# A nanobody against a DUF721 domain-containing protein

A tyrosine on a β-strand was the landmark of this site, with valines, an isoleucine and several arginines around it and a helix nearby. The target was a DUF721 domain-containing protein from an unclassified Candidatus Omnitrophota bacterium, possibly one domain of a longer chain, and the binder was a 114-residue nanobody. All structures were predicted, and effects on binding were inferred from their interface scores rather than measured.

Target sequence: MPKPIGELLPKVLAHTTEQHRRLLEVQQRWTKAAGKDAAEHTKVVAFRRGVLYVQADDSGSSYALHLEAPQILKRLNAGRPDQRIQDLIVRPG

Starting nanobody: QVQLVESGGGLVQVGGSLRLSCVVSGSISSDYIMGWYRQAPGKRREMVADIYHHGGSDYAGSVKGRFTISRDNAKKTSYLQMNNVKPEDTGVYYCRLVTWDEYWGQGTQVTVSS

Residues are numbered sequentially along each chain, not by an antibody scheme. Every mutation was in the binder, and each round was built on and compared with the reference, the best design up to that point.

Round 1. Y52M replaced a CDR2 tyrosine that lay against the target's Q86 and D87. The variant was inferior by the score. It could not be placed on the target with confidence, so its contacts were unknown. A flexible methionine may have been a poor substitute for a flat, rigid ring beside these polar residues.

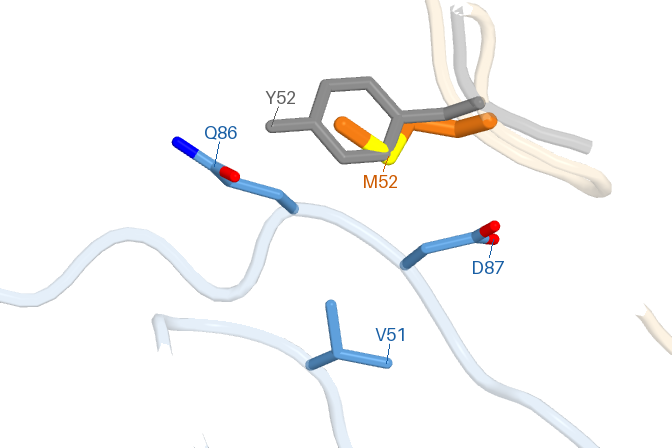
Y52M beside the target's V51, Q86 and D87, with the old side chain in gray, the new one in orange and target residues in blue. Each close-up shows one of several predicted models, with close polar atoms joined by dashes; some don't hold up in repeat predictions, and the text doesn't count them.

Round 2. I33V+Y52I+G55E changed a CDR1 isoleucine that rested on the target's V51, D87 and I89, the tyrosine from round 1, and a CDR2 glycine that grazed the target's Q86. The combination was predicted to bind much more weakly, and no reliable complex emerged. Lost packing or a new negative charge near the target's D87 could have contributed, but the three effects were inseparable.

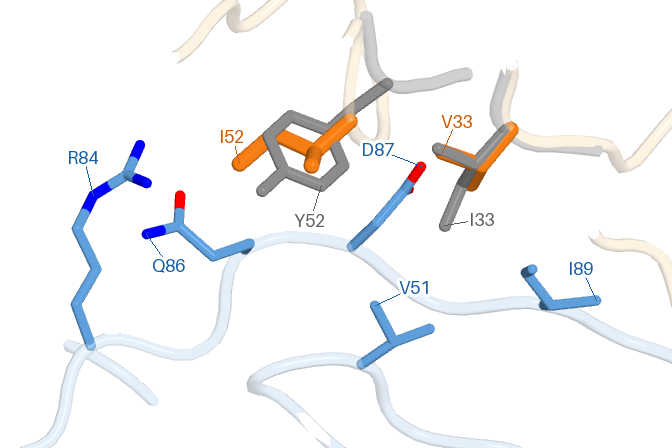
Y52I and I33V laid onto the earlier pose, near the target's V51, Q86, D87 and I89.

Round 3. H53R+D58S altered two CDR2 residues: a histidine with a backbone hydrogen bond to the target's D87, and an aspartate at the fringe of the target's Q86. The pair was predicted to be strongly deleterious, leaving the binder's position uncertain. A backbone bond does not require a particular side chain, so the original contacts did not explain the loss.

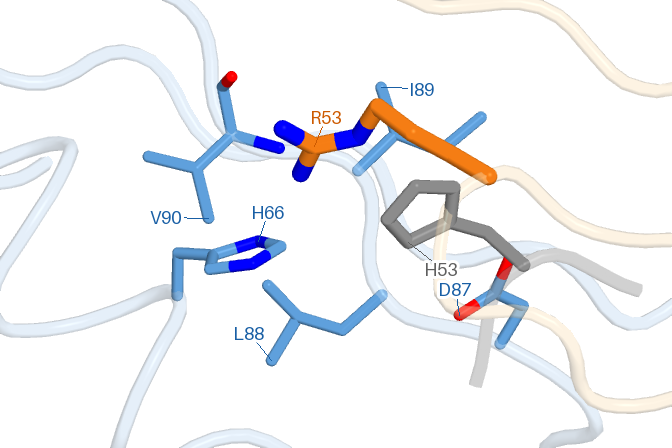
H53R near the target's H66, D87, L88 and I89.

Round 4. Y52F+H54V+G55A removed the tyrosine's hydroxyl, added a methyl to the glycine and replaced a well-connected histidine. The binder's H54 had packed on the target's helical A69 and P70, and had hydrogen-bonded to D87 and the backbone of L88. By the score this variant was inferior. No dependable model was obtained. Valine cannot make side-chain hydrogen bonds, which made H54V a plausible cause, although it was not tested alone.

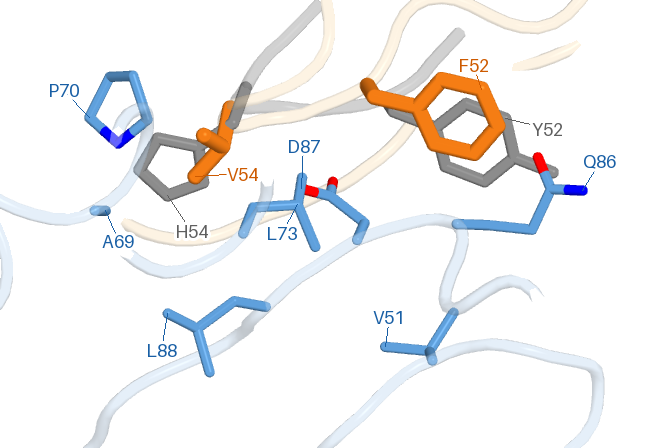
H54V and Y52F with the target's A69, P70, Q86, D87 and L88.

Round 5. Y52Q+R96E exchanged the ring over the target's Q86 and D87 for an amide, and reversed a CDR3 charge that sat close to the target's R49. Much weaker binding was predicted, with no settled orientation for the binder. Relieving the arginine–arginine repulsion looked sensible on paper, but any benefit may have been masked by the loss of the tyrosine.

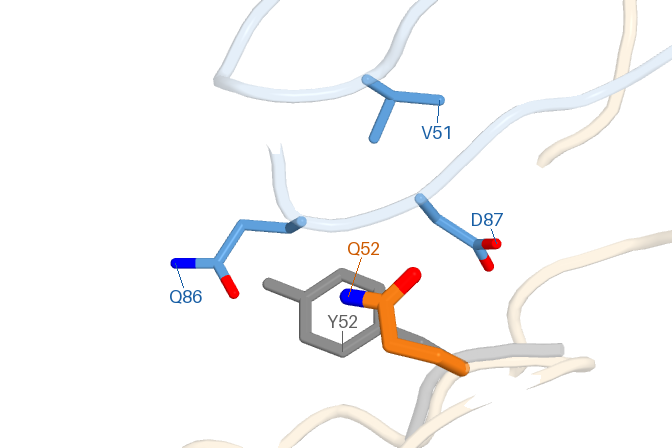
Y52Q laid onto the earlier pose, beside the target's V51, Q86 and D87.

Round 6. W100S truncated the CDR3 tryptophan that covered the target's V45, Y53, V54, Q55 and R91. This single mutation was far inferior by the score, and the complex was no longer confidently modelled. Serine was presumably too small and polar to cover that surface, suggesting that this position anchored the loop.

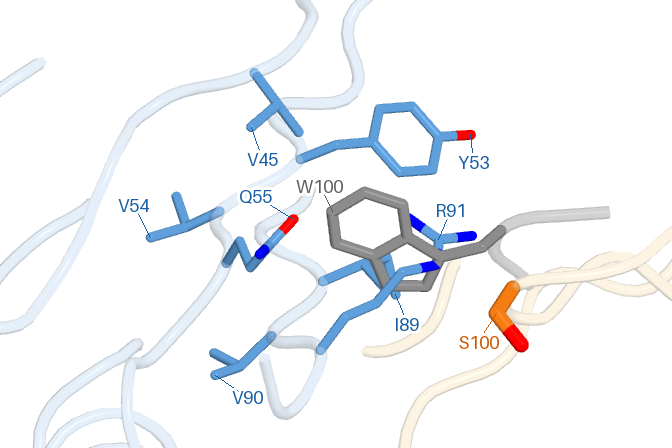
W100S facing the target's V45, Y53, V54, Q55 and R91.

Round 7. Y52E put a carboxylate in place of the ring that met the target's Q86 and D87. It was predicted to be strongly deleterious and gave no trustworthy pose. The penalty exceeded that of methionine, as would be expected if repulsion from the target's D87 had added to the loss of the ring.

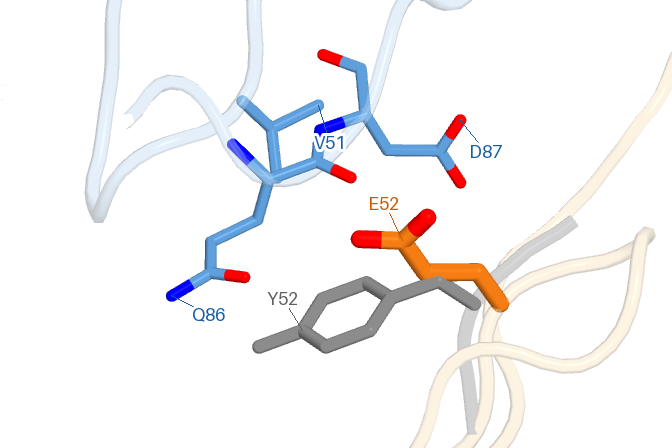
Y52E laid onto the earlier pose, next to the target's V51, Q86 and D87.

Round 8. W100F placed a smaller aromatic where tryptophan had spanned the target's V45, Y53, V54, Q55 and R91. The change was predicted to be neutral, and the starting design remained the reference. Phenylalanine kept the target's V45, Y53 and R91, gave up V54 and Q55, and reached I89. A single ring apparently covered enough of the patch.

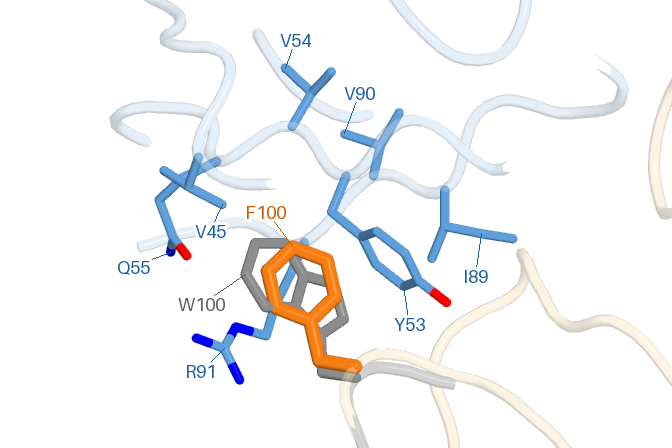
W100F among the target's V45, Y53, I89 and R91.

Round 9. I33E+T99G+W100N replaced the isoleucine over the target's V51, D87 and I89, a CDR3 threonine that brushed the target's Y53 and I89, and the tryptophan. The variant was predicted to bind far more weakly, and its placement was unresolved. Two hydrophobic contact residues had turned polar at once, and glycine may have loosened the loop, so no single cause could be assigned.

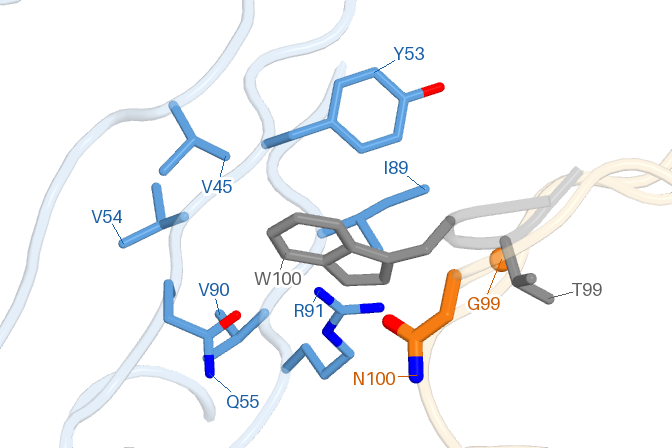
W100N and T99G laid onto the earlier pose, by the target's V45, Y53, I89 and R91.

Round 10. V98D+W100F combined the aromatic swap from round 8 with a change to a CDR3 valine that only skimmed the target's Y53 and I89. The pair was superior by the score and became the reference. The binder's D98 packed against the target's Y53 and hydrogen-bonded to it, while F100 retained its round 8 contacts and added a backbone bond to the target's R48. In CDR1, S30 met the target's R91, and D31 gained hydrogen bonds to the backbone of the target's V90. Since W100F alone had been neutral, the gain probably came from the aspartate, at least alongside phenylalanine. A carboxylate suited both the tyrosine's hydroxyl and the positive surroundings.

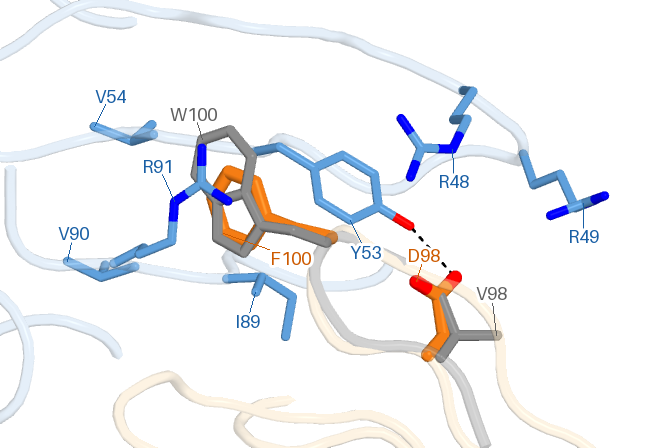
W100F and V98D with the target's R48, R49, Y53, I89 and R91.

Round 11. D31E lengthened a CDR1 acid that hydrogen-bonded to the target's H66 and the backbone of V90, and packed on I89. Tighter binding was predicted, and the mutation was carried forward. Glutamate preserved those interactions and added packing on the target's H66 and V90, while the binder's I33 regained contact with the target's D87. The extra methylene seemed to fill more of the interface without sacrificing hydrogen bonds.

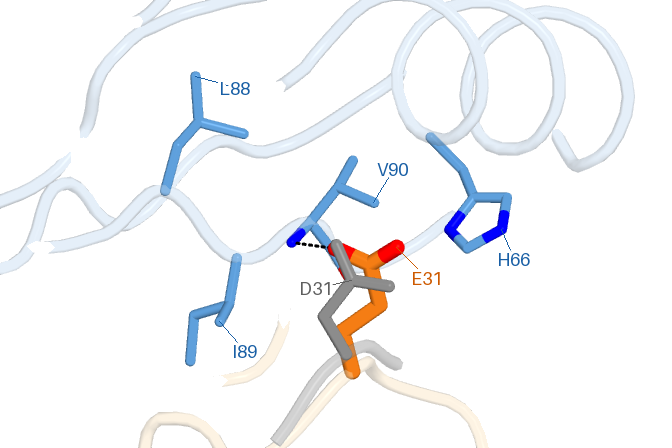
D31E beside the target's H66, L88, I89 and V90.

Round 12. E31L+H53K changed that glutamate, which linked the target's H66 and V90, and the histidine whose backbone bonded to the target's D87. The result was far inferior by the score. The binder's L31 made no stable contact, whereas K53 kept the backbone bond and packed on the target's H66. Elsewhere, the binder's S30, H54 and G55 lost contacts with the target's R91, H66 and D87, respectively. Removing the carboxylate was the most evident liability, but the lysine may have shared the blame.

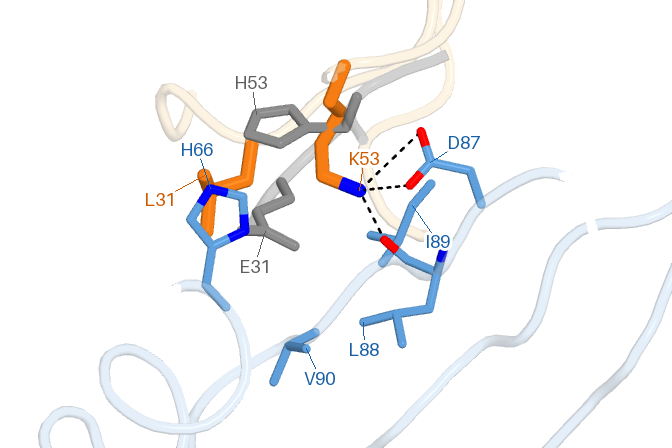
E31L and H53K near the target's H66, D87, I89 and V90.

Round 13. G55A+S57T+D98E involved a glycine now bonded through its backbone to the target's D87, a CDR2 serine with no steady contact, and the aspartate on the target's Y53. Together they were predicted to be deleterious. The binder's E98 held the target's Y53 and gained a salt bridge with R49, but A55 lost the backbone bond and T57 still made no lasting contact. The binder's I33 and F100 also slipped off the target's D87 and V90, respectively. The new salt bridge apparently did not offset these losses.

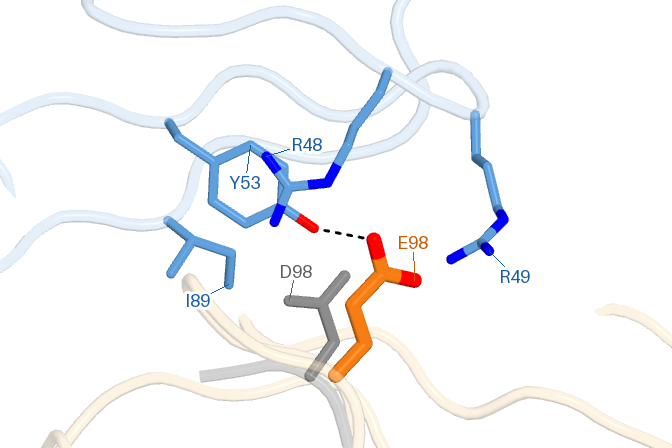
D98E with the target's R48, R49, Y53 and I89.

Round 14. I33L+F100Q altered the isoleucine on the target's V51, D87 and I89, and the phenylalanine that by now touched the target's V45, Y53, V54, I89, V90 and R91. The variant was predicted to bind much more weakly and could not be positioned reliably. Losing the ring fitted the result with serine in round 6, though leucine's different branching could also have mattered.

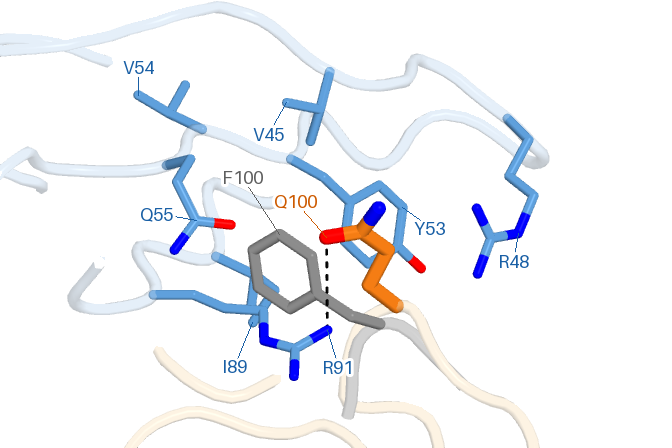
F100Q facing the target's V45, Y53, V54, I89 and R91.

Round 15. G55S added a small polar side chain to the glycine whose backbone bonded to the target's D87. The score was essentially unchanged, and the reference stayed. Serine instead hydrogen-bonded to the backbone of the target's Q86, which looked like an even trade.

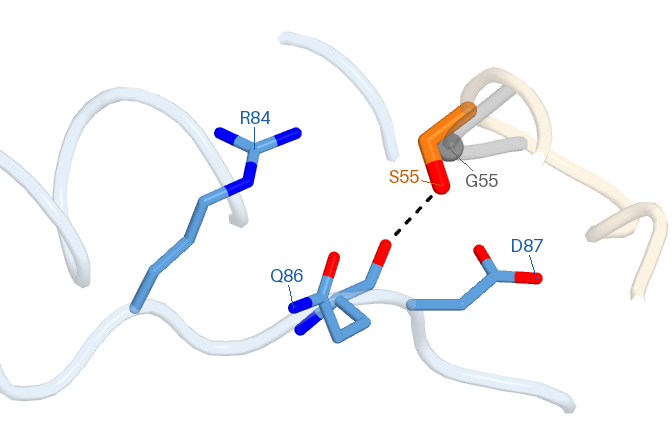
G55S next to the target's R84, Q86 and D87.

Round 16. E31Y+F100I replaced the glutamate at the target's H66 and V90, and the phenylalanine on the patch around the target's Y53. This pair was predicted to be strongly deleterious, and no credible complex was found. Tyrosine may have been too bulky for the acid's place, and branched isoleucine may have lacked the ring's flat face. Either could have accounted for the result.

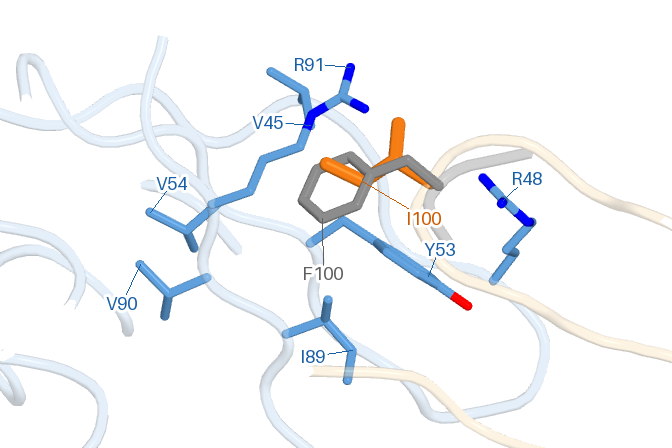
F100I among the target's V45, Y53, V54, I89 and R91.

Round 17. S29P+G55S+T99S changed a CDR1 serine that grazed the target's P92, the glycine bonded to the target's D87, and a threonine that no longer made steady contact. The variant was predicted to bind more tightly and became the reference. The binder's S55 again bonded to the backbone of the target's Q86, S99 made a backbone bond to the target's R48, and P29 had no stable contact. The binder's D98 gained a salt bridge with the target's R48, and H53 packed on the target's I89. Against this, S30 left the target's R91, I33 left D87, and E31 lost its backbone-to-backbone bond with V90. G55S alone had been neutral, so a stiffer CDR1 or a better-seated CDR3 may have helped, but neither was isolated.

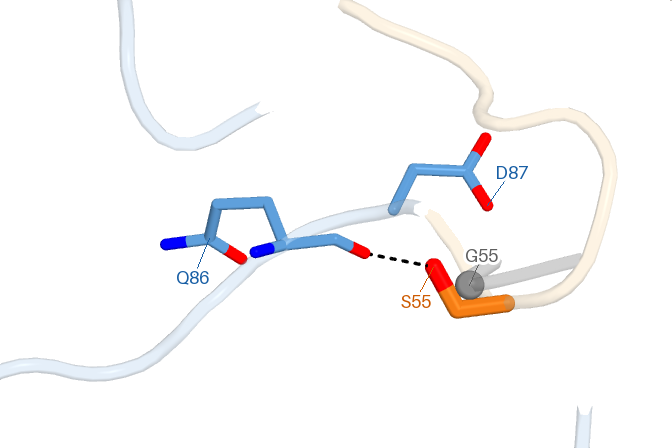
G55S beside the target's Q86 and D87.

The best design overall came from round 17 and carried S29P+D31E+G55S+V98D+T99S+W100F. It was far superior to the start by the score, although its predicted interface was only moderately confident.

Final nanobody: QVQLVESGGGLVQVGGSLRLSCVVSGSIPSEYIMGWYRQAPGKRREMVADIYHHSGSDYAGSVKGRFTISRDNAKKTSYLQMNNVKPEDTGVYYCRLDSFDEYWGQGTQVTVSS

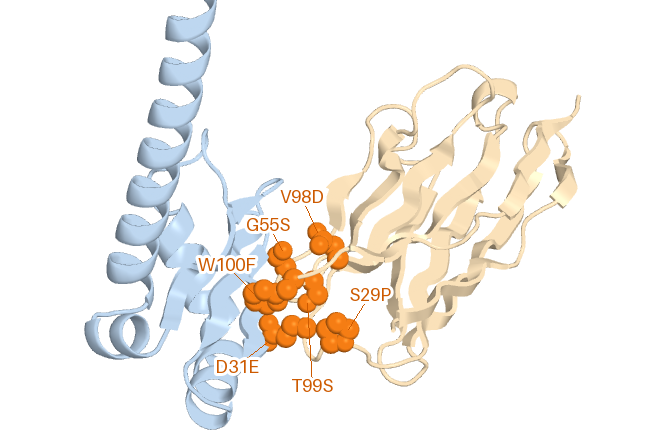
The whole final complex, with the target in pale blue, the binder in pale orange and side chains that differ from the start as orange spheres.

Against this target, the predictions favored an aromatic ring at binder position 100, covering the patch formed by the target's V45, Y53, I89 and R91. Phenylalanine and tryptophan served about equally. They also favored an acid on each side of the interface: aspartate at binder position 98 for the target's Y53 and R48, and glutamate at position 31 for the target's H66 and V90 backbone. Around the target's Q86 and D87, they favored keeping the binder's Y52, H53 and H54, with glycine or serine at position 55, and keeping I33 over the target's V51 and I89. The evidence for I33, H53 and H54 came only from combined mutations.

The clearest things to avoid were a small polar residue at binder position 100 and loss of the tyrosine at position 52, especially to an acid. Other non-aromatic residues at 100, and uncharged ones at 31, also appeared only in inferior variants, though always with other changes. The binder's R96 remained close to the target's R49, and the effect of removing that like charge alone was untested.